# Sequence changes in an antibody Fv against a DUF7674 domain-containing protein

The target is the DUF7674 domain-containing protein from Zooshikella ganghwensis: MSQSEFVYKLLSVCGGISSRWAGHLEFWEGEEAGHYNDMAVIVSYVVDSRVNNATDEFEVIFAIVEDAVNSSIRDTSELAIIGFLEGILLVGSHKGLTSKDFNDWLGVASNKSILELEQYFEGNT

The starting antibody Fv, with HC (VH) and LC (VL) each numbered sequentially from its first residue: VH: QVQLVQSGAEVKKPGSSVKVSCKVSGGSKFFGFINWVRQAPGQGLEWMGRIMPSSGETNYAQKFQGRVTITADESTSTAYMELSSLRSEDTAVYYCARGPFIGLFLIWGQGTMVTVSS VL: DIQMTQSPSSLSASVGDRVTITCQASQDIRNRTNWYQHKPGKAPNLLISDAANLMTGVPSRFSGSGSGTHFTFTISSLQPEDIATYYCQHMRSSSGATFGQGTKLEIK

Backbone model:
Amino acid sequence: MSQSEFVYKLLSVCGGISSRWAGHLEFWEGEEAGHYNDMAVIVSYVVDSRVNNATDEFEVIFAIVEDAVNSSIRDTSELAIIGFLEGILLVGSHKGLTSKDFNDWLGVASNKSILELEQYFEGNT
Amino acid sequence: QVQLVQSGAEVKKPGSSVKVSCKVSGGSKFFGFINWVRQAPGQGLEWMGRIMPSSGETNYAQKFQGRVTITADESTSTAYMELSSLRSEDTAVYYCARGPFIGLFLIWGQGTMVTVSS
Amino acid sequence: DIQMTQSPSSLSASVGDRVTITCQASQDIRNRTNWYQHKPGKAPNLLISDAANLMTGVPSRFSGSGSGTHFTFTISSLQPEDIATYYCQHMRSSSGATFGQGTKLEIK
Repeated sequence: MSQSEFVYKLLSVCGGISSRWAGHLEFWEGEEAGHYNDMAVIVSYVVDSRVNNATDEFEVIFAIVEDAVNSSIRDTSELAIIGFLEGILLVGSHKGLTSKDFNDWLGVASNKSILELEQYFEGNT
Repeated sequence: QVQLVQSGAEVKKPGSSVKVSCKVSGGSKFFGFINWVRQAPGQGLEWMGRIMPSSGETNYAQKFQGRVTITADESTSTAYMELSSLRSEDTAVYYCARGPFIGLFLIWGQGTMVTVSS
Repeated sequence: DIQMTQSPSSLSASVGDRVTITCQASQDIRNRTNWYQHKPGKAPNLLISDAANLMTGVPSRFSGSGSGTHFTFTISSLQPEDIATYYCQHMRSSSGATFGQGTKLEIK
């Protein structure tokens, strides 16, 4: 699974993301945002969905993320870990969330990556 | 705790080059974007460029284009910034910095003083 | 390239004062502005991301606001440990990263 396929798979299951995504494309019109900036939009959507307890899509979203974390395509697994998982920890912390707020949906590889990433962050309670 | 640990202070002659290292300490296997920022005495912070080590993709500030080279060695978890054709105006503290997104500098190295003098 | 212009370049205030620093972008950057604190002999410290998001562990007296081209950073009640130079910083993939020129904050 390529980085582009990973991003589009996530977009396809984020049923409420369309207005955010349209605004993102409008901001970057005439330029490529890059997959990490694309991922930041998805991360913001997922964190806001968690804050609102709108988690119906999370089983599928986090299954796609788990597949990407386990991808043999290094660029894709790195985007999943650094872009998505690290992103939800950072953005989530601004909203009072921790990794525990996503535990029900984190796969085995995703949870291992979260534990490694948490070595970078202090005071995330 | 993960840290960015930089190489020691250097004194250089005008016209020479300097290569500063930035090592990830504390066991992370992924860099993310590694950025280089400097501060000359009495001046503000100045972004020099960045690398994504997994792809080797670089982006340089226009001011440094042609004089700066940013590289990474994933086997040693180390990024490098090389600045050539040094001038006295290049005397500065040089920092490496990292974050999960482009242009977000969450984790910083301790800084490396580079002095350019005759 | 996007330029970030800070005002004022230096500021002297008393403990307990409300301090306001502004940053203006040369073009619309939505909320893509971060704020850093830089003390001599230390690495810069990220205080605020995306105009208004206070980083974990940063005191609540710090705040940010703004969108588009005009951004504001505020210390609601200045403390002695807040002596530093403060920088706004824009992030955009096509332009790289750009810092404002900094605001040196001193205590009277």

Every structure and every binding effect described here is computed by a model, not measured in an experiment.

Mutant 1. If the binder is given HC S28->A, HC L106->A and LC R32->K, it will likely bind the target worse. In the starting antibody, S28 (CDR-H1) hydrogen-bonds to target Y120 and rests against it, L106 (CDR-H3) sits on target F121, and R32 (CDR-L1) only grazes target W28 and N37. The model does not settle on a binding pose for the mutant, so its new contacts are unknown. One plausible cost is at position 106, where alanine offers F121 much less surface than leucine. The starting antibody remains the parent sequence.

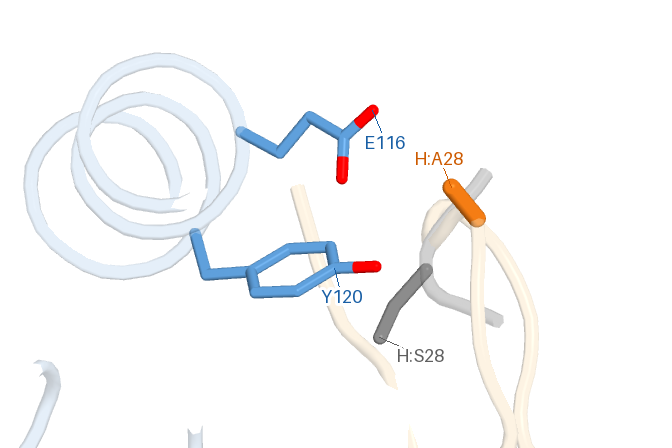
HC S28->A near target E116 and Y120, with the old side chain in gray, the new one in orange and target residues in blue. Here and below, any dashes link polar atoms that lie close in one sampled model; only those that persist from model to model count as bonds in the text.

Mutant 2. HC F101->L plus LC S93->G likely makes the binder, relative to the parent sequence, a looser binder. F101 (CDR-H3) packs among target A40, G87, L90 and V91, while the S93 side chain (CDR-L3) hydrogen-bonds to the backbone of target E32 and A33. Leucine is still greasy but has no aromatic ring, and glycine has no side chain to make that hydrogen bond. Either loss could matter, and the pair cannot be separated. The mutant's pose is uncertain, and the parent sequence is unchanged.

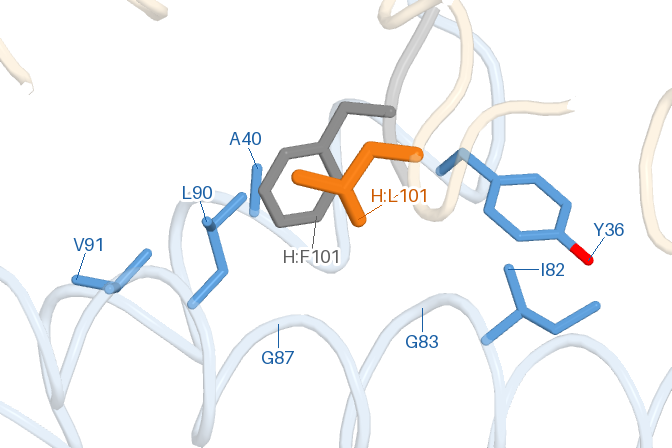
HC F101->L with target Y36, A40, I82, G83, G87, L90 and V91.

Mutant 3. Tagged HC F33->L and LC S49->L; the binder now binds the target less readily, by the model's estimate. F33 (CDR-H1) stacks its bulk on target Y36, and S49, a framework residue, lies at the edge of target H94. Leucine at 33 gives up the aromatic ring facing Y36, which may be part of the cost. Because the model offers no dependable pose here, the effect of the greasier residue at 49 stays open. The parent sequence is kept.

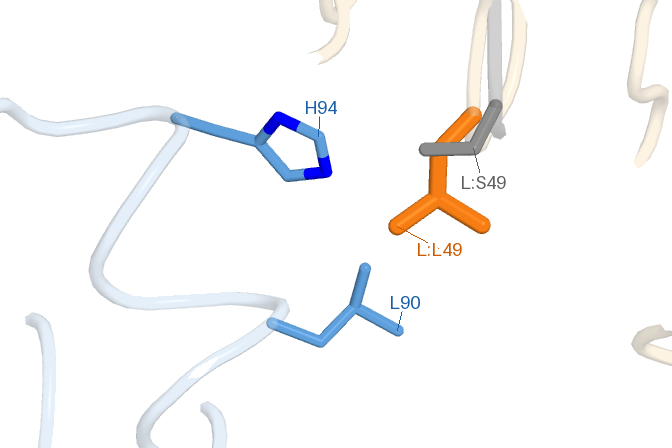
LC S49->L beside target L90 and H94.

Mutant 4. Honestly, the HC S28->E, HC K29->R mutant looks like an improvement in the predictions. Before the swaps, S28 bonds to target Y120 and K29 (CDR-H1) merely skims target E116. Afterwards E28 has no lasting contact with the target, while R29 forms a salt bridge with E116, despite sitting close to the like-charged target K112. LC M55 also lets go of target H94. The new salt bridge probably helps, although the two swaps arrive together. This mutant becomes the parent sequence.

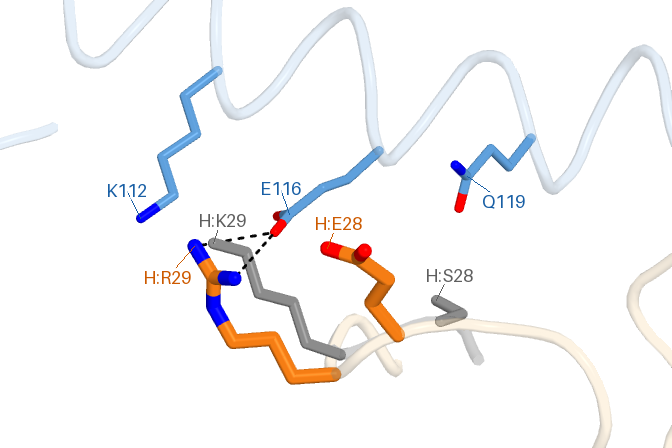
HC K29->R and HC S28->E near target K112, E116 and Q119, with the old binder laid onto the new pose.

Mutant 5. Consider HC G99->K and LC D28->N. Relative to the parent sequence, the predicted affinity of this binder for the target is strongly lowered. G99 (CDR-H3) lightly touches target E86, and D28 (CDR-L1) lightly touches target F27. Lysine's positive charge ought to suit the negative E86, so charge does not account for the drop; the likelier problem is a long side chain where there was none. No reliable pose exists to test this. The parent sequence carries on as it was.

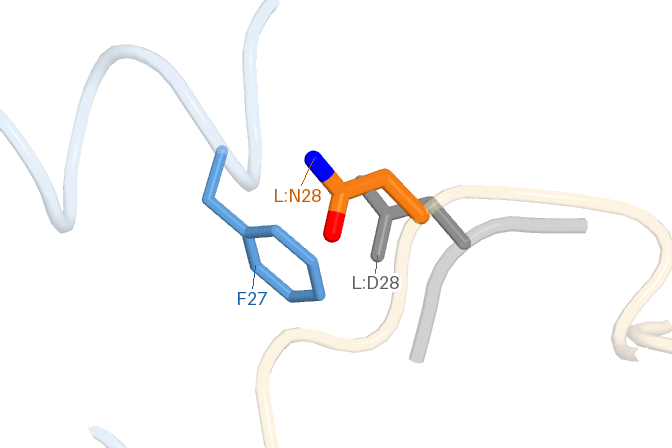
LC D28->N beside target F27.

Mutant 6. If the binder is given LC Q27->H and LC S93->V, it will likely bind the target much worse. Q27 (CDR-L1) has no lasting contact in the parent sequence. S93 now sits loosely beside target W28, A33 and N37, without the hydrogen bonds it has in the starting antibody. Valine is bulkier than serine and cannot hydrogen-bond through its side chain, so it may fit poorly next to polar N37. The mutant's own contacts cannot be read with confidence, and the parent sequence stands.

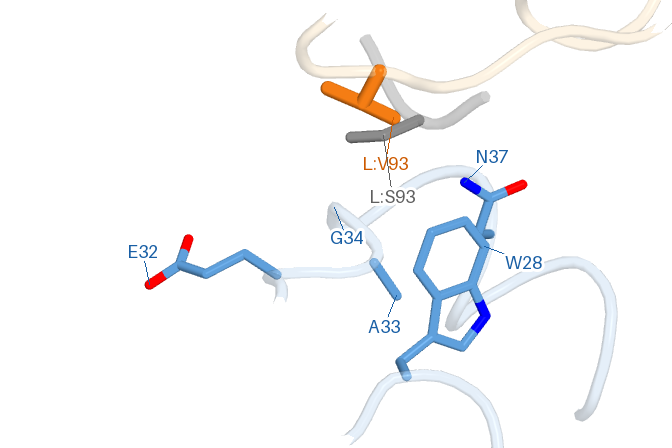
LC S93->V with target W28, E32, A33, G34 and N37.

Mutant 7. HC S55->P plus LC S93->P likely makes the binder, relative to the parent sequence, a much looser binder. S55 (CDR-H2) makes a glancing contact with target D75, and S93 has its loose contacts with W28, A33 and N37. Proline removes a polar hydroxyl at both places, which may hurt beside D75 and N37. Which swap does more harm is unknown, and the predicted pose is too unsure to help. Neither swap is carried forward.

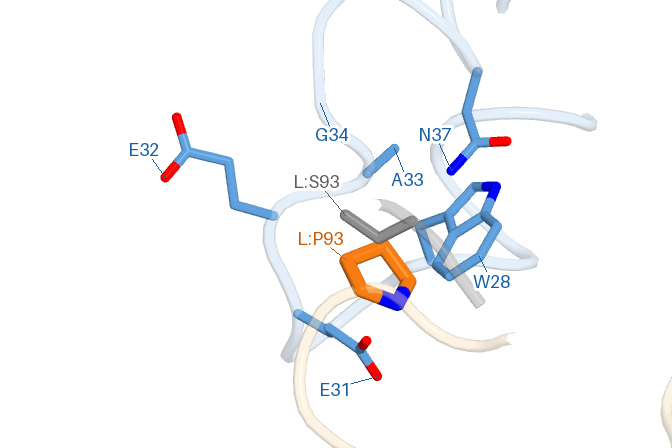
LC S93->P with target W28, E31, E32, A33, G34 and N37.

Mutant 8. Tagged HC G99->R and LC R92->P; the binder now binds the target far less readily, according to the model. R92 (CDR-L3) packs on target W28 and forms a salt bridge with target E31, whereas G99 just reaches E86. Proline is uncharged, so the salt bridge to E31 cannot survive, and that is a likely source of loss. The large arginine at 99 may add to it. The mutant has no trustworthy pose, and the parent sequence remains in place.

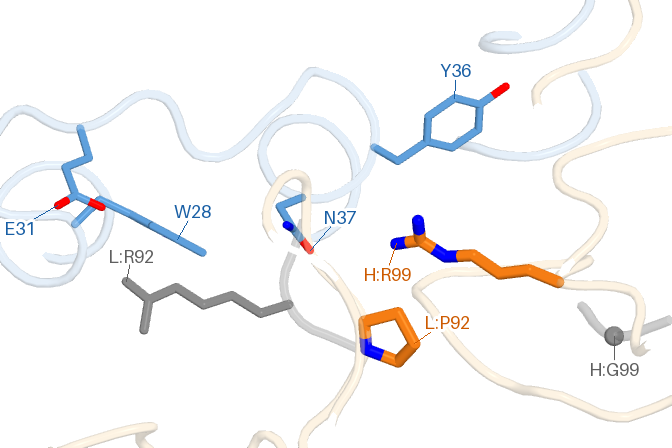
LC R92->P and HC G99->R with target W28, E31, Y36 and N37.

Mutant 9. Honestly, the HC R29->Y, LC D28->Q, LC R92->A mutant looks like a large step backward in the predictions. R29 pairs with target E116 and R92 with target E31, while D28 lies lightly against F27. Tyrosine and alanine carry no charge, so both salt bridges disappear, which probably explains much of the drop. The three swaps cannot be ranked against one another, and the model is unsure how this binder would sit. The parent sequence is retained.

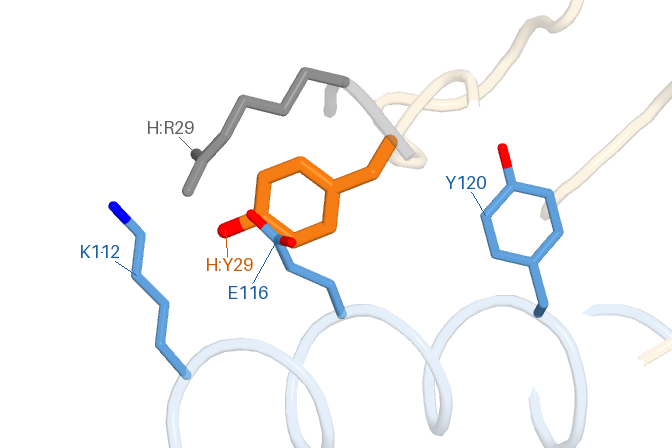
HC R29->Y near target K112, E116 and Y120, with the mutant laid onto the earlier design's pose.

Mutant 10. Consider HC F33->M, LC R30->W and LC S93->R. Relative to the parent sequence, the affinity of this binder for the target is predicted to be much lowered. F33 packs on target Y36. The R30 side chain (CDR-L1) hydrogen-bonds to the backbone of target G23 and lies on target F27. S93 is small and loosely placed. Methionine lacks the ring that faces Y36, and arginine is far larger than serine; either may contribute. With no firm pose, the shares stay unknown, and the parent sequence does not change.

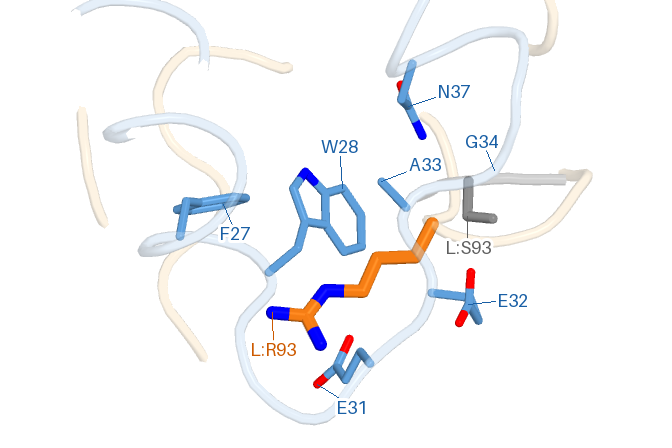
LC S93->R with target F27, W28, E31, E32, A33, G34 and N37, the mutant laid onto the earlier design's pose.

Mutant 11. If the binder is given HC F101->H and HC I107->T, it will likely bind the target no differently. F101 packs on target G87, L90 and V91; H101 packs on A40 instead. I107 (CDR-H3) packs on Y120, while T107 hydrogen-bonds to target N124. Around them, HC F31 gains target I81 and I82 as HC F30 loses them along with L117, and HC Q1 reaches target E122. The gains and losses may roughly cancel. With no predicted advantage, the parent sequence is kept.

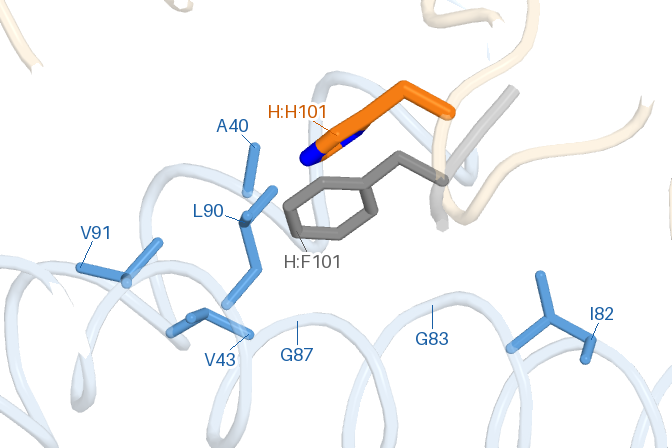
HC F101->H with target A40, V43, I82, G83, G87, L90 and V91.

Mutant 12. HC G32->A plus HC F33->Y likely makes the binder, relative to the parent sequence, a looser binder. The contacts at these CDR-H1 positions do not show why: A32 packs on target I82, where G32 only brushed it, and Y33 still packs on Y36 as F33 does. The one listed loss is elsewhere, the hydrogen bond from the LC R30 side chain to the backbone of target G23. That may contribute, but it is thin evidence. The parent sequence stays.

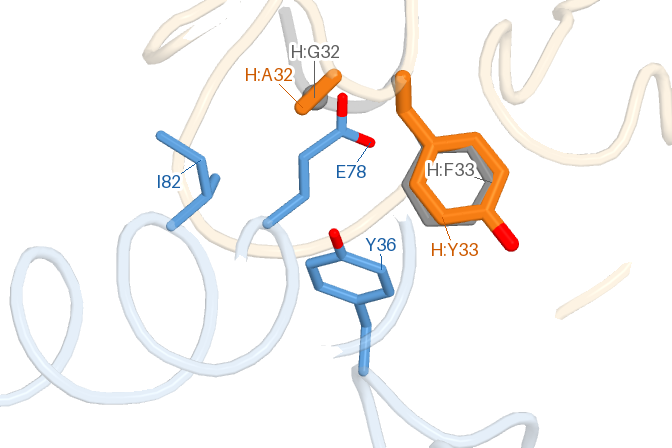
HC G32->A and HC F33->Y with target Y36, E78 and I82, the old binder laid onto the new pose.

Mutant 13. Tagged HC R98->Q and LC S49->L; the binder now binds the target far less readily in the model's view. R98 (CDR-H3) forms a salt bridge with target E86, and S49 borders H94. Glutamine is polar but neutral, so it cannot replace that charge pairing, a likely reason for much of the loss. Leucine at 49 may also play a part. The new arrangement is not predicted clearly, and the parent sequence is left alone.

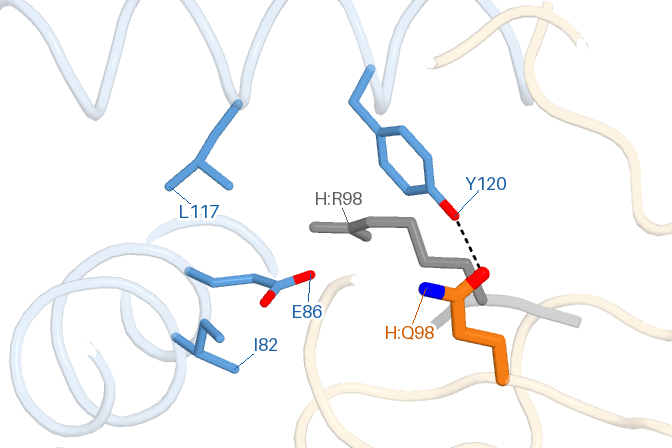
HC R98->Q with target I82, E86, L117 and Y120.

Mutant 14. Honestly, the HC F30->G, LC R92->Y mutant looks like a big step backward, as predicted. F30 (CDR-H1) spreads over target I81, I82, E116 and L117, and R92 holds W28 and E31. Glycine has no side chain to cover that greasy patch, and tyrosine has no charge to pair with E31. Both losses probably matter, though the pair gives no way to divide them and the pose is unsettled. The parent sequence continues.

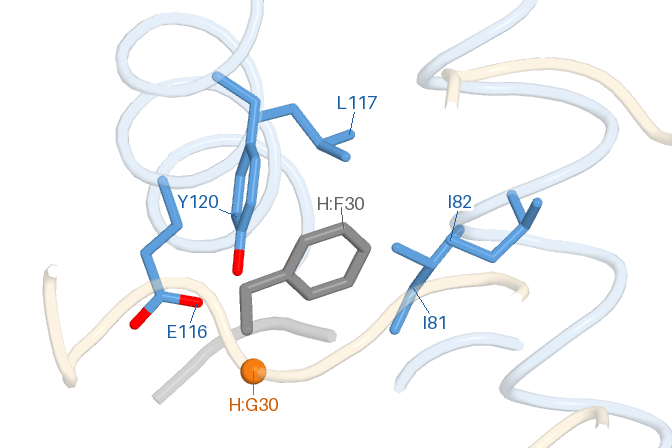
HC F30->G with target I81, I82, E116, L117 and Y120, the mutant laid onto the earlier design's pose.

Mutant 15. Consider HC F31->I, HC I102->M and LC S94->E. Relative to the parent sequence, the affinity of this binder for the target is predicted to be strongly raised. F31 (CDR-H1) has no lasting contact, but I31 packs on target I81 and I82, taking over from F30, which loses both and L117. M102 (CDR-H3) trades packing on Y36 for a light touch on N37, and E94 (CDR-L3) touches nothing steadily. HC V2 gains target Q119, and the backbones of E28 and R29 bond to Q119 and Y120. Greasy I31 on a greasy patch probably helps, but the credit is shared. This mutant is the new parent sequence.

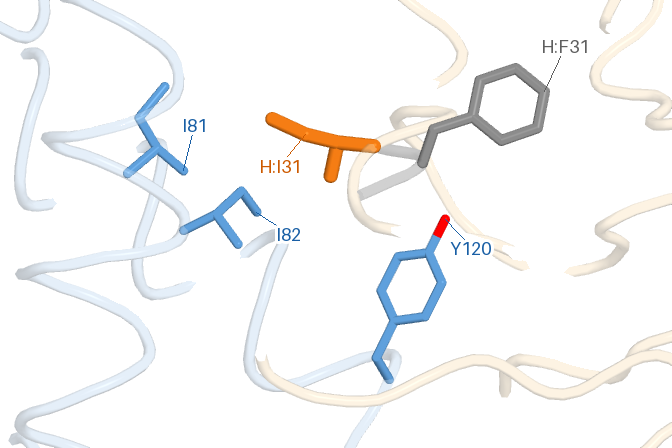
HC F31->I with target I81, I82 and Y120.

Mutant 16. If the binder is given HC S54->N and HC L104->F, it will likely bind the target much worse. The contacts do not explain this. S54 (CDR-H2) hydrogen-bonds to target E78 and packs on it; N54 still packs there, and its backbone bonds to target R74 and E78. L104 (CDR-H3) packs on target L90, and so does F104. Whatever the cause, the parent sequence is unchanged.

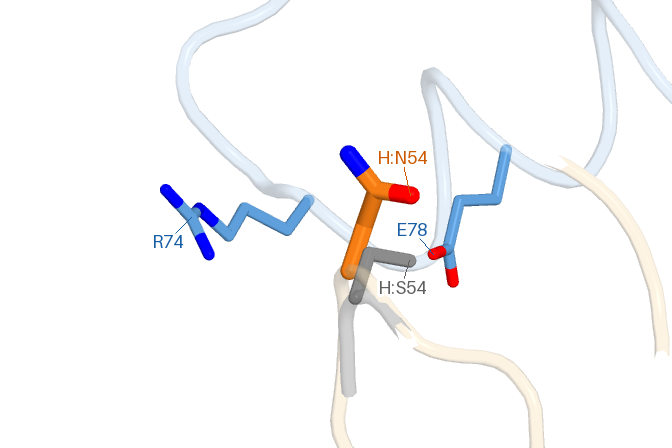
HC S54->N with target R74 and E78.

Mutant 17. HC P100->G plus HC L106->Q likely makes the binder, relative to the parent sequence, a much tighter binder. P100 (CDR-H3) packs on target E86 and L90, whereas G100 only skims I82 and E86. Q106 keeps the packing on F121 that L106 has. Meanwhile F101 gains target A40, V43 and G83, perhaps because the smaller glycine next door leaves it room. Some contacts go: V24 on Y120, M52 on I82, and the E28 backbone bond to Q119. Both swaps are carried forward.

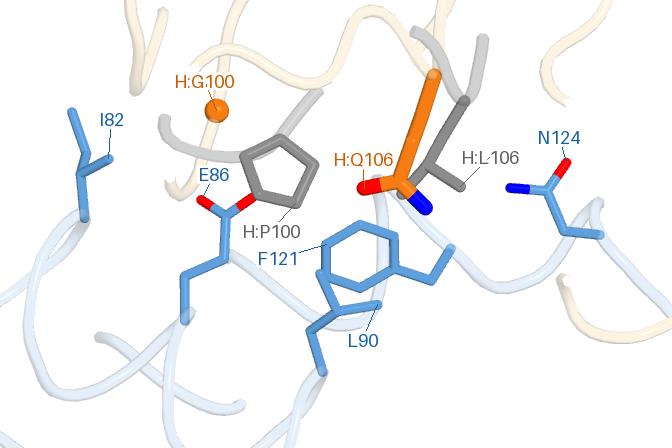
HC P100->G and HC L106->Q with target I82, E86, L90, F121 and N124.

The last mutant is the best design overall, predicted to bind far more tightly than the starting antibody. It carries HC S28->E, K29->R, F31->I, P100->G, I102->M and L106->Q, and LC S94->E: VH: QVQLVQSGAEVKKPGSSVKVSCKVSGGERFIGFINWVRQAPGQGLEWMGRIMPSSGETNYAQKFQGRVTITADESTSTAYMELSSLRSEDTAVYYCARGGFMGLFQIWGQGTMVTVSS VL: DIQMTQSPSSLSASVGDRVTITCQASQDIRNRTNWYQHKPGKAPNLLISDAANLMTGVPSRFSGSGSGTHFTFTISSLQPEDIATYYCQHMRSESGATFGQGTKLEIK

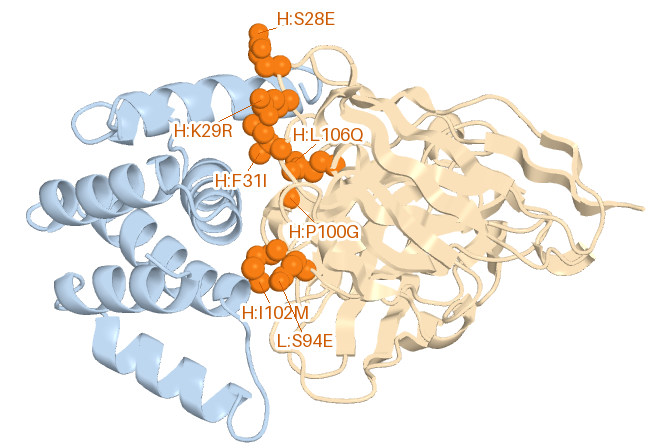
The whole final complex, target in pale blue and binder in pale orange, with the side chains that differ from the start as orange spheres.

## What this target wants from a binder

The predictions favor a greasy core ringed by charge pairs. At the core, HC F101 reaches target A40, V43, G83, G87, L90 and V91. Histidine there breaks even and leucine comes with a loss, so an aromatic side chain looks the safer choice. HC I31 covers I82, L117 and Y120, and HC F33 packs on Y36 and I82. Leucine, methionine and tyrosine at 33 all appear in weaker mutants, so phenylalanine is best kept.

Around that core, positive charge should meet the target's acids: HC R98 with E86, and LC R92 with E31. Every neutral replacement tested at these positions accompanies a large predicted loss. HC E74 offers the reverse pairing, with target R74.

The predictions also favor leaving LC S93 alone, since glycine, valine, proline and arginine all fare badly there, and keeping long, charged side chains away from HC G99. At HC 106, glutamine keeps its hold on F121 and belongs to a stronger mutant, while alanine belongs to a weaker one. Most of these swaps came in company, so each lesson is a leaning rather than a proof.